Student: This site on a KTSC domain-containing protein mixes exposed strand backbone, hydrophobic side chains and charges, beside a largely polar helix. How can a 63-residue minibinder satisfy such different chemistries?

The target is: MKVLFFPMVCLASFAVADDFKTNAGKEYKNVTVSRIEPDGIVVKTKSGITKVYFTELPREVQDRFHYDPQKATAFSAEQSANYAAHQKQEEEAQHQQEEAAAKNKAILAQQEAAKNRIQSLQNRYAALQREEDTLLQQIGEAKQPGPAHRVGKKLEHQPNPQKSQLPLLQSHLSDVRHEKKQVSKELEKAQR

The starting binder is: MNPPPLPREFNTFDAVRAWLEKQLGKVRRALRRARREGAPPEVIAGLERAERQLLQDMREFLS

Structure prediction before any mutation:
Amino acid sequence: MKVLFFPMVCLASFAVADDFKTNAGKEYKNVTVSRIEPDGIVVKTKSGITKVYFTELPREVQDRFHYDPQKATAFSAEQSANYAAHQKQEEEAQHQQEEAAAKNKAILAQQEAAKNRIQSLQNRYAALQREEDTLLQQIGEAKQPGPAHRVGKKLEHQPNPQKSQLPLLQSHLSDVRHEKKQVSKELEKAQR
Amino acid sequence: MNPPPLPREFNTFDAVRAWLEKQLGKVRRALRRARREGAPPEVIAGLERAERQLLQDMREFLS
């Protein structure tokens, strides 16, 4: 009676750790080949991924992965063109974003400057109103009769010592009223 | 347009994930727009292929 032994065929897993040494002497120990591209291999290390080009690898490794230099050159050229196109697109998008941001900043600066001018004019008008009120009070005091006192049987008024200031006070009031009018015009113009 | 080529080196798996998720988000937004606007079937098929390639890349590099 013949006993047939079928050898147990273990199908090798494609997730095999491997070692590579470049022509320059750089070692990649215990890495997994995650992808084979025409111009190189993408290896998975403990920390991340990197591509090792076949031009960096010994001929034995190149032959193992069926390296074809003409297909590699075509693939590399295609990838370089794709990278350049995406870089150009990113640069154009960034430039457009920067232009939009600069335009918005200029608009906001103009609005803030307009707001600050209105506030400055309002503050100036309020200060002129207070100065006008003070001048009107001083003019009213300068127009009153001086203190009364008795001379014999009659009541007499001394001259008001402030009366000599009337021409100056009235000149200042005229100037204040003129400036108030100018500030009011500028306020109306700035708020339209 | 195809997804940009995979960068040549990543120093961390977090960087790989971040980049792939960014590209996948771009493709998915483009695909939603193309379907909503009734884009030609070949445009939609190209975006679906790009989505599948990115998902395969995530399985290949991040598993």

Tutor: It begins with an extended N-terminal loop along the target's helix and strand, and two helices that add further contacts. All structures and outcomes here come from computational prediction, with no laboratory measurement behind them. Each variant edits the best binder so far, the working design, and is compared with it.

Student: What do M1Q, N2H, P5N and F13D do together?

Tutor: Predicted affinity is much lower, and the variant has no reliable placement. In the working design, binder Pro5 rests against target Gln79, Asn82 and Tyr83, while Phe13, in the binder's first helix, covers target Lys44, Ser47 and Gly48. Polar replacements probably sacrifice that packing, though no single edit can be blamed.

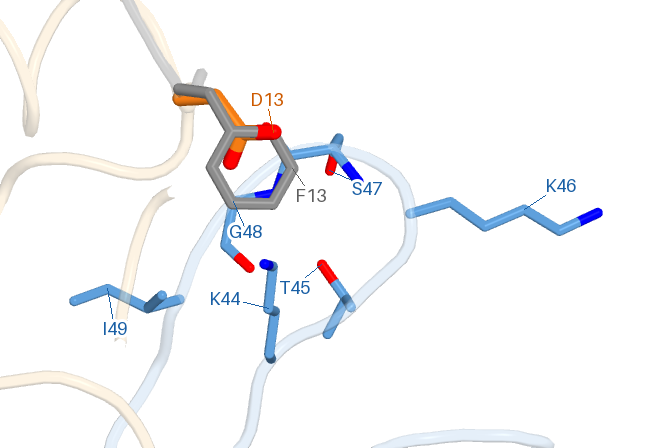
F13D is overlaid on the earlier pose near target Lys44 to Ile49, with the old side chain gray, the new one orange and target residues blue. Throughout, dashed lines are the polar contacts of just the one model drawn; the text follows the consensus of the predictions, so the two can differ.

Student: How about P4A, K26I, D57E and E60A?

Tutor: They are expected to reduce affinity sharply. Asp57 and Glu60, in the binder's second helix, form salt bridges with target Arg35, and binder Lys26 pairs with target Glu90. The variant removes two of these charges, lengthens the third and replaces the proline against target His86, which together may explain why its position becomes uncertain.

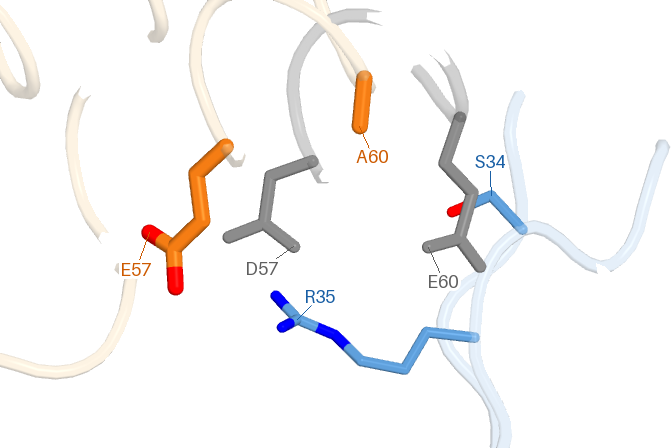
D57E and E60A appear beside target Ser34 and Arg35.

Student: And T12S alone?

Tutor: It is predicted to be neutral and is not kept. Binder Thr12 only grazes target Ser47 and Gly48. Serine makes a backbone-to-backbone hydrogen bond with that Ser47, but brings no clear gain, so threonine's methyl group seems to matter little.

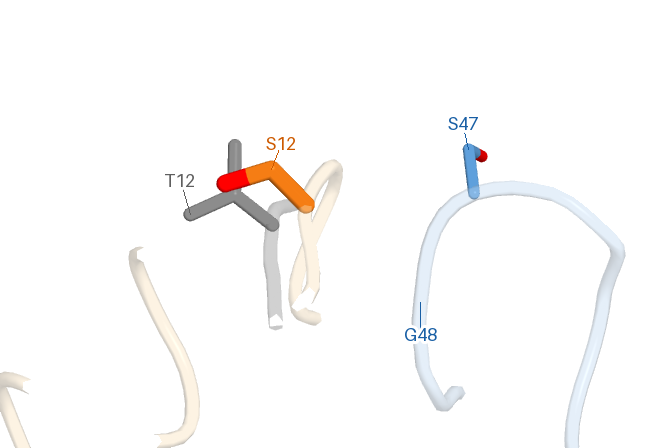
T12S is shown with target Ser47 and Gly48.

Student: What happens with N11D, F13R, K22Q and F61L?

Tutor: The set is predicted to destabilize the complex severely, leaving no dependable pose. Binder Phe61 lies against target Ser34, Arg35, Val42 and Ile49, whereas binder Asn11 and Lys22 make little or no contact. Losing both aromatic rings while putting arginine near target Lys44 could be costly, but these effects aren't separated.

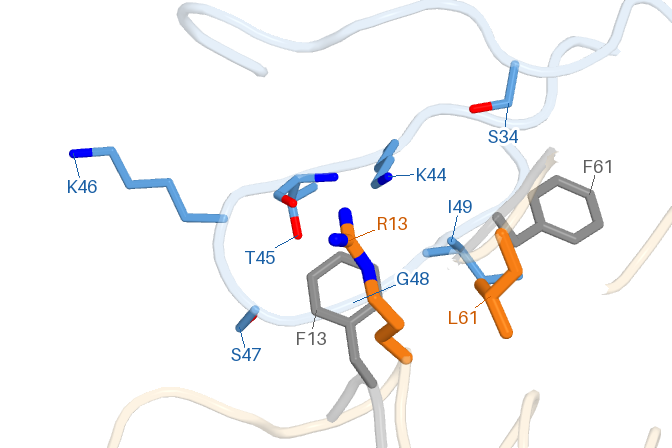
F13R and F61L are overlaid on the earlier pose near target Ser34, Lys44 and Ile49.

Student: What does E60Q do?

Tutor: It is expected to hurt. Glutamine has roughly the shape of binder Glu60 but lacks the charge for its salt bridge with target Arg35. The pose becomes uncertain, suggesting that this working design leans on that attraction.

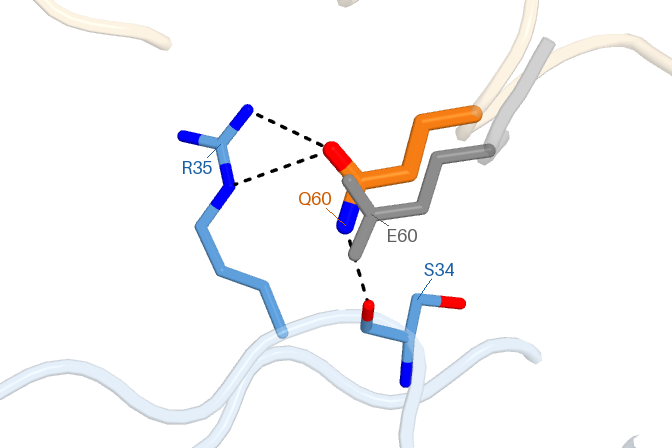
E60Q is drawn with target Ser34 and Arg35.

Student: And P3A?

Tutor: Predicted affinity is much higher, and this becomes the working design. Binder Pro3 only brushes target His86, whereas Ala3 hydrogen-bonds through its backbone to target Asn82. Binder Asn2 gains a backbone bond to the same residue, although binder Pro5 loses its packing there, and binder Lys26 now lies against target Glu90. Replacing proline frees a backbone NH and relaxes the chain's geometry, which plausibly lets the loop fit this polar helix.

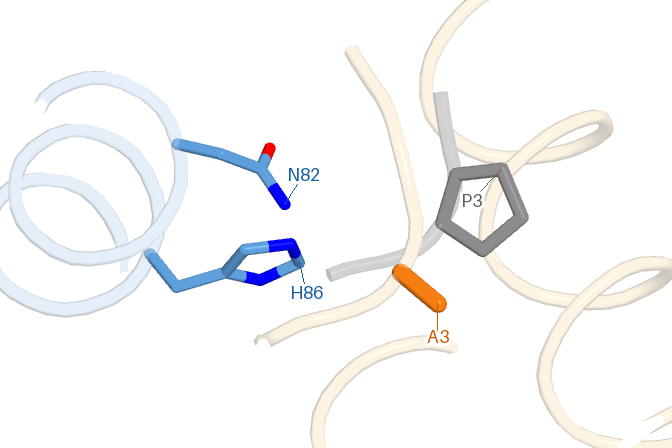
P3A appears with target Asn82 and His86.

Student: What does E60Q do with Ala3 in the binder?

Tutor: Now it is predicted to be neutral, and is not adopted. The salt bridge gives way to hydrogen bonds with target Arg35 and the backbone of target Ser34. Perhaps a better anchored loop makes this charge less important.

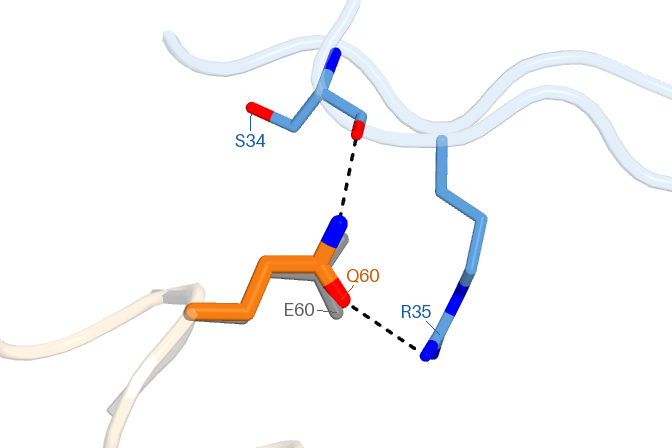
E60Q is shown beside target Ser34 and Arg35.

Student: How do A3H, P5Y, R8T and F13L fare?

Tutor: They are predicted to be strongly deleterious, with no trustworthy pose. Binder Arg8 pairs its backbone with target Lys51, leans on target Tyr53 and forms a salt bridge with target Glu56. Threonine lacks that reach and charge, but the bulkier loop residues or the loss of binder Phe13 could also be responsible.

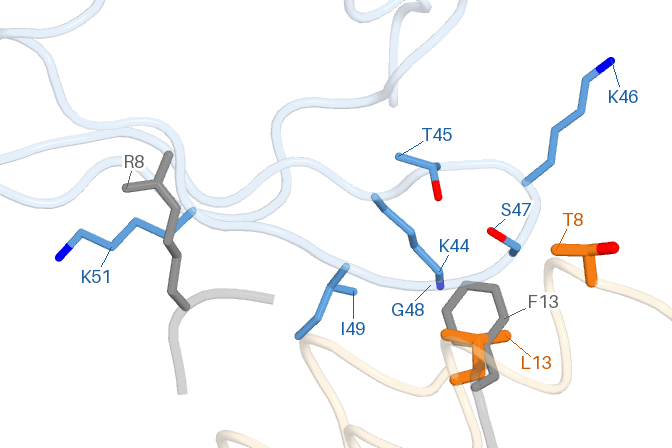
F13L and R8T are overlaid on the earlier pose near target Lys44 to Ile49 and Lys51.

Student: What about T12S, K26V, E60Q and F61L?

Tutor: Predicted affinity is far lower, and the binder can't be placed reliably. T12S and E60Q have each been neutral alone, so suspicion falls on shortening binder Lys26, against target Glu90, and binder Phe61, over target Val42 and Ile49. The combination itself may also be at fault.

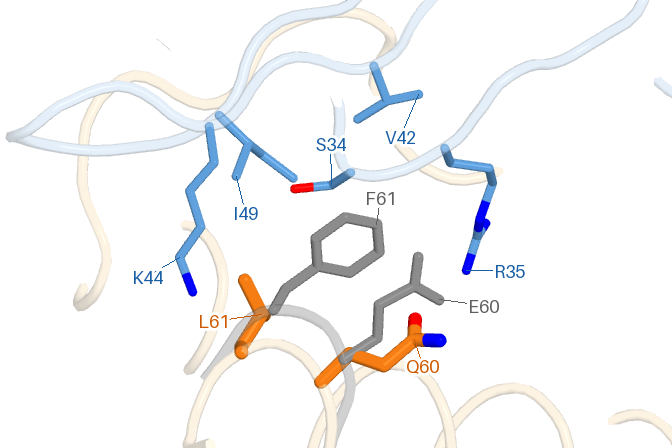
F61L and E60Q are overlaid on the earlier pose near target Arg35, Val42 and Ile49.

Student: And E9R, N11D, F13I and E60M?

Tutor: These are expected to hurt badly. Binder Glu9, Asn11 and Phe13 follow the target's loop and strand from Ser47 to Thr50, and binder Glu60 pairs with target Arg35. Three altered charges and a lost ring may disturb both patches, but there is no credible pose to show how.

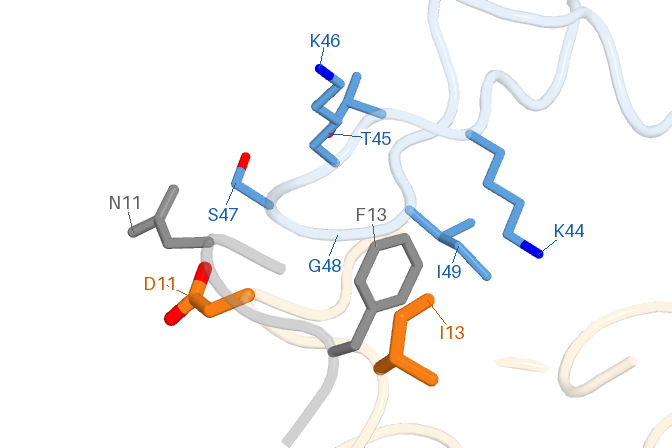
F13I and N11D appear beside target Lys44 to Ile49.

Student: What does D57I do by itself?

Tutor: It is predicted to destabilize the complex greatly. Isoleucine cannot reproduce the salt bridge from binder Asp57 to target Arg35, and no clear pose emerges. With the neighboring residues unchanged, apparently nothing makes up for the loss.

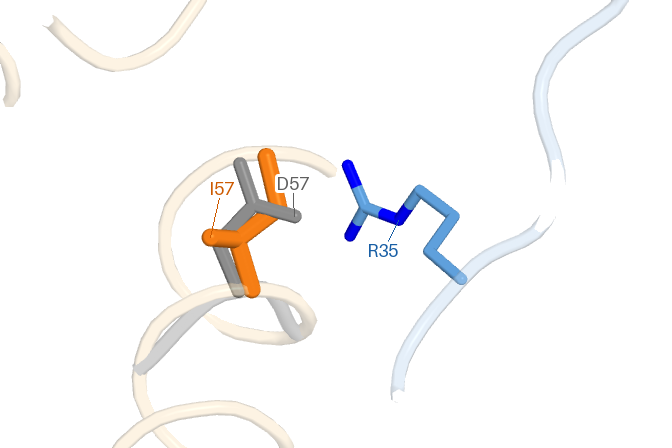
D57I is overlaid on the earlier pose beside target Arg35.

Student: How about L6F, F13L, R33D and E60K?

Tutor: They are expected to reduce affinity steeply, and the placement is unresolved. Binder Leu6 and Arg33 make only glancing contact in the working design. Lysine at binder position 60 could repel target Arg35, and the ring over target Lys44, Ser47 and Gly48 is gone again, though neither cause is isolated.

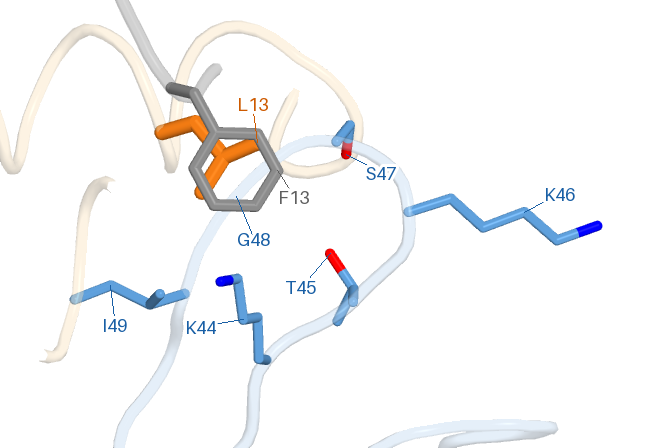
F13L is overlaid on the earlier pose near target Lys44 to Ile49.

Student: And M1Y?

Tutor: Predicted affinity is much lower. Binder Met1 rests on target His86, while tyrosine only skims His86 and Gln89. Binder Asn2 and Ala3 lose their backbone bonds to target Asn82, and binder Pro5 leaves target Gln79. New packing on target Ala85 and Ser34 doesn't compensate. The rigid ring probably fits less well than flexible methionine and shifts the loop.

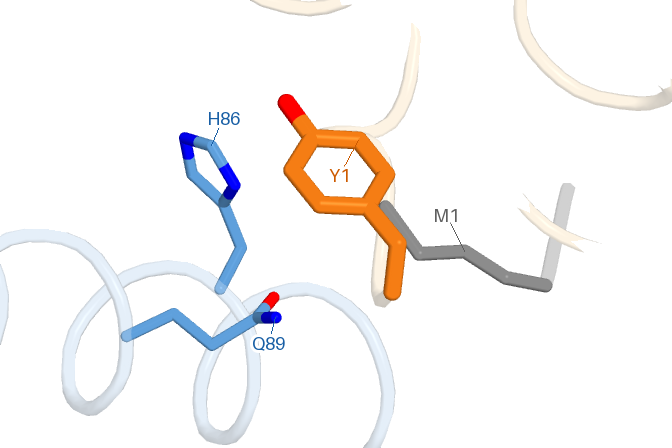
M1Y is shown near target His86 and Gln89, with the old binder overlaid on the new pose.

Student: What comes of P4L, R8Y, T12Q and F13N?

Tutor: This variant is predicted to be highly deleterious. It replaces binder Pro4 against target His86, removes the charge that pairs with target Glu56, and trades binder Phe13 for a small amide. Several contacts may weaken at once, but without a reliable pose their shares are unknown.

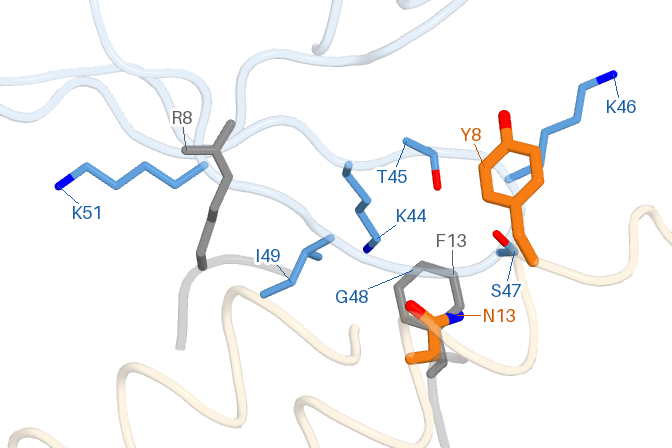
R8Y and F13N are overlaid on the earlier pose near target Lys44 to Ile49 and Lys51.

Student: What about E60D?

Tutor: It is expected to reduce affinity. Aspartate keeps the salt bridge to target Arg35, yet binder Asn2 loses its bond to target Asn82 and binder Lys26 its packing on target Glu90, while binder Met1 gains contact with target Gln89. The shorter side chain may maintain the bridge by pulling the binder out of position elsewhere.

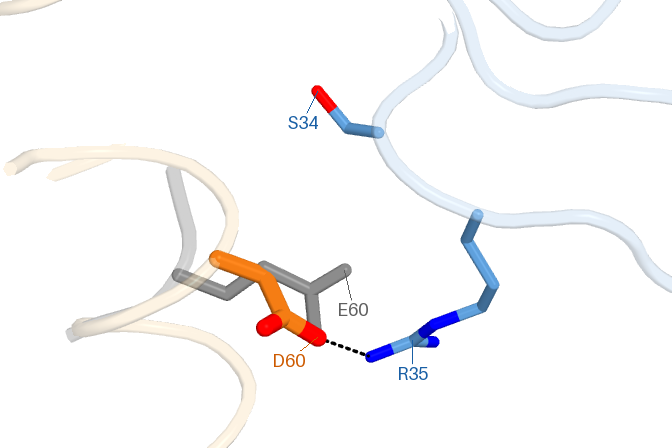
E60D appears with target Ser34 and Arg35.

Student: And V16A, D57I, E60Q and F61L?

Tutor: Together they are expected to enhance affinity, and all four enter the working design. Both salt bridges to target Arg35 disappear. Instead, binder Ile57 and Gln60 pack against that arginine, and Gln60 hydrogen-bonds to it. Binder Leu61 keeps contact with target Ile49, gives up Ser34, Arg35 and Val42, and makes a backbone bond to target Lys44. Binder Ala16 hardly reaches Ile49, where valine packed, but binder Phe13 now meets it. Binder Glu9 and Asn11 lose their contacts with target Thr50 and Ser47, respectively.

Arginine offers a hydrocarbon stem and a flat face as well as charge. Since D57I alone is expected to hurt greatly, the smaller neighbors may permit a repacking that uses those surfaces, but no one edit earns the credit.

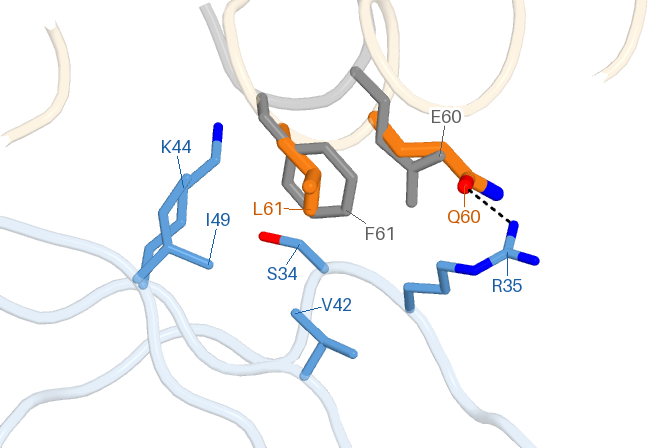
F61L and E60Q are drawn with target Ser34, Arg35, Val42, Lys44 and Ile49.

Student: Which design is best overall?

Tutor: The one carrying P3A, V16A, D57I, E60Q and F61L, whose predicted affinity is far higher than at the start and whose interface is modelled with confidence.

Its sequence is: MNAPPLPREFNTFDAARAWLEKQLGKVRRALRRARREGAPPEVIAGLERAERQLLQIMRQLLS

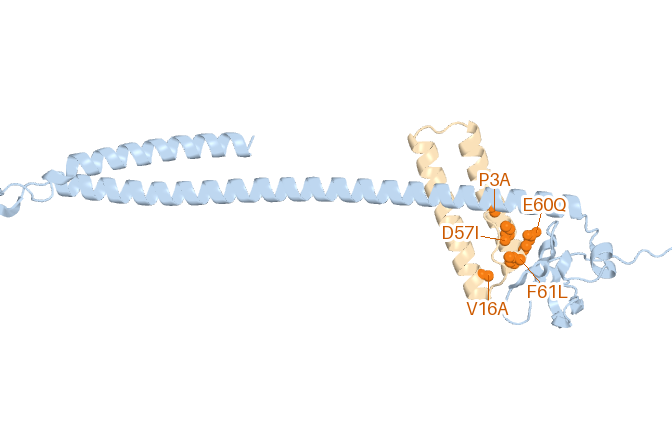
The whole final complex shows the target in pale blue and the binder in pale orange, with side chains that differ from the start as orange spheres.

Student: So what does this target want from a binder?

Tutor: Along the target's helix, the predictions favor a loop whose backbone can hydrogen-bond to Asn82 and His86. Single edits support alanine over proline at binder position 3, and flexible methionine over tyrosine at position 1. Binder Pro4 and Pro5 supply compact packing, and positively charged binder Lys26 meets target Glu90.

Along the target's strand and loop, they favor backbone pairing from binder Arg8, Phe10 and Phe13, with a long positive side chain at 8 and aromatic rings against target Ile49. Every variant replacing binder Phe13 has much lower predicted affinity, so keeping it is prudent, although it never changes alone.

Around target Arg35, they favor either acidic residues at binder positions 57 and 60 or, better, hydrophobic Ile57 and polar Gln60 together with the smaller Ala16 and Leu61. They discourage shortening position 60 to aspartate, and giving up the salt bridge at 57 without the accompanying changes in packing.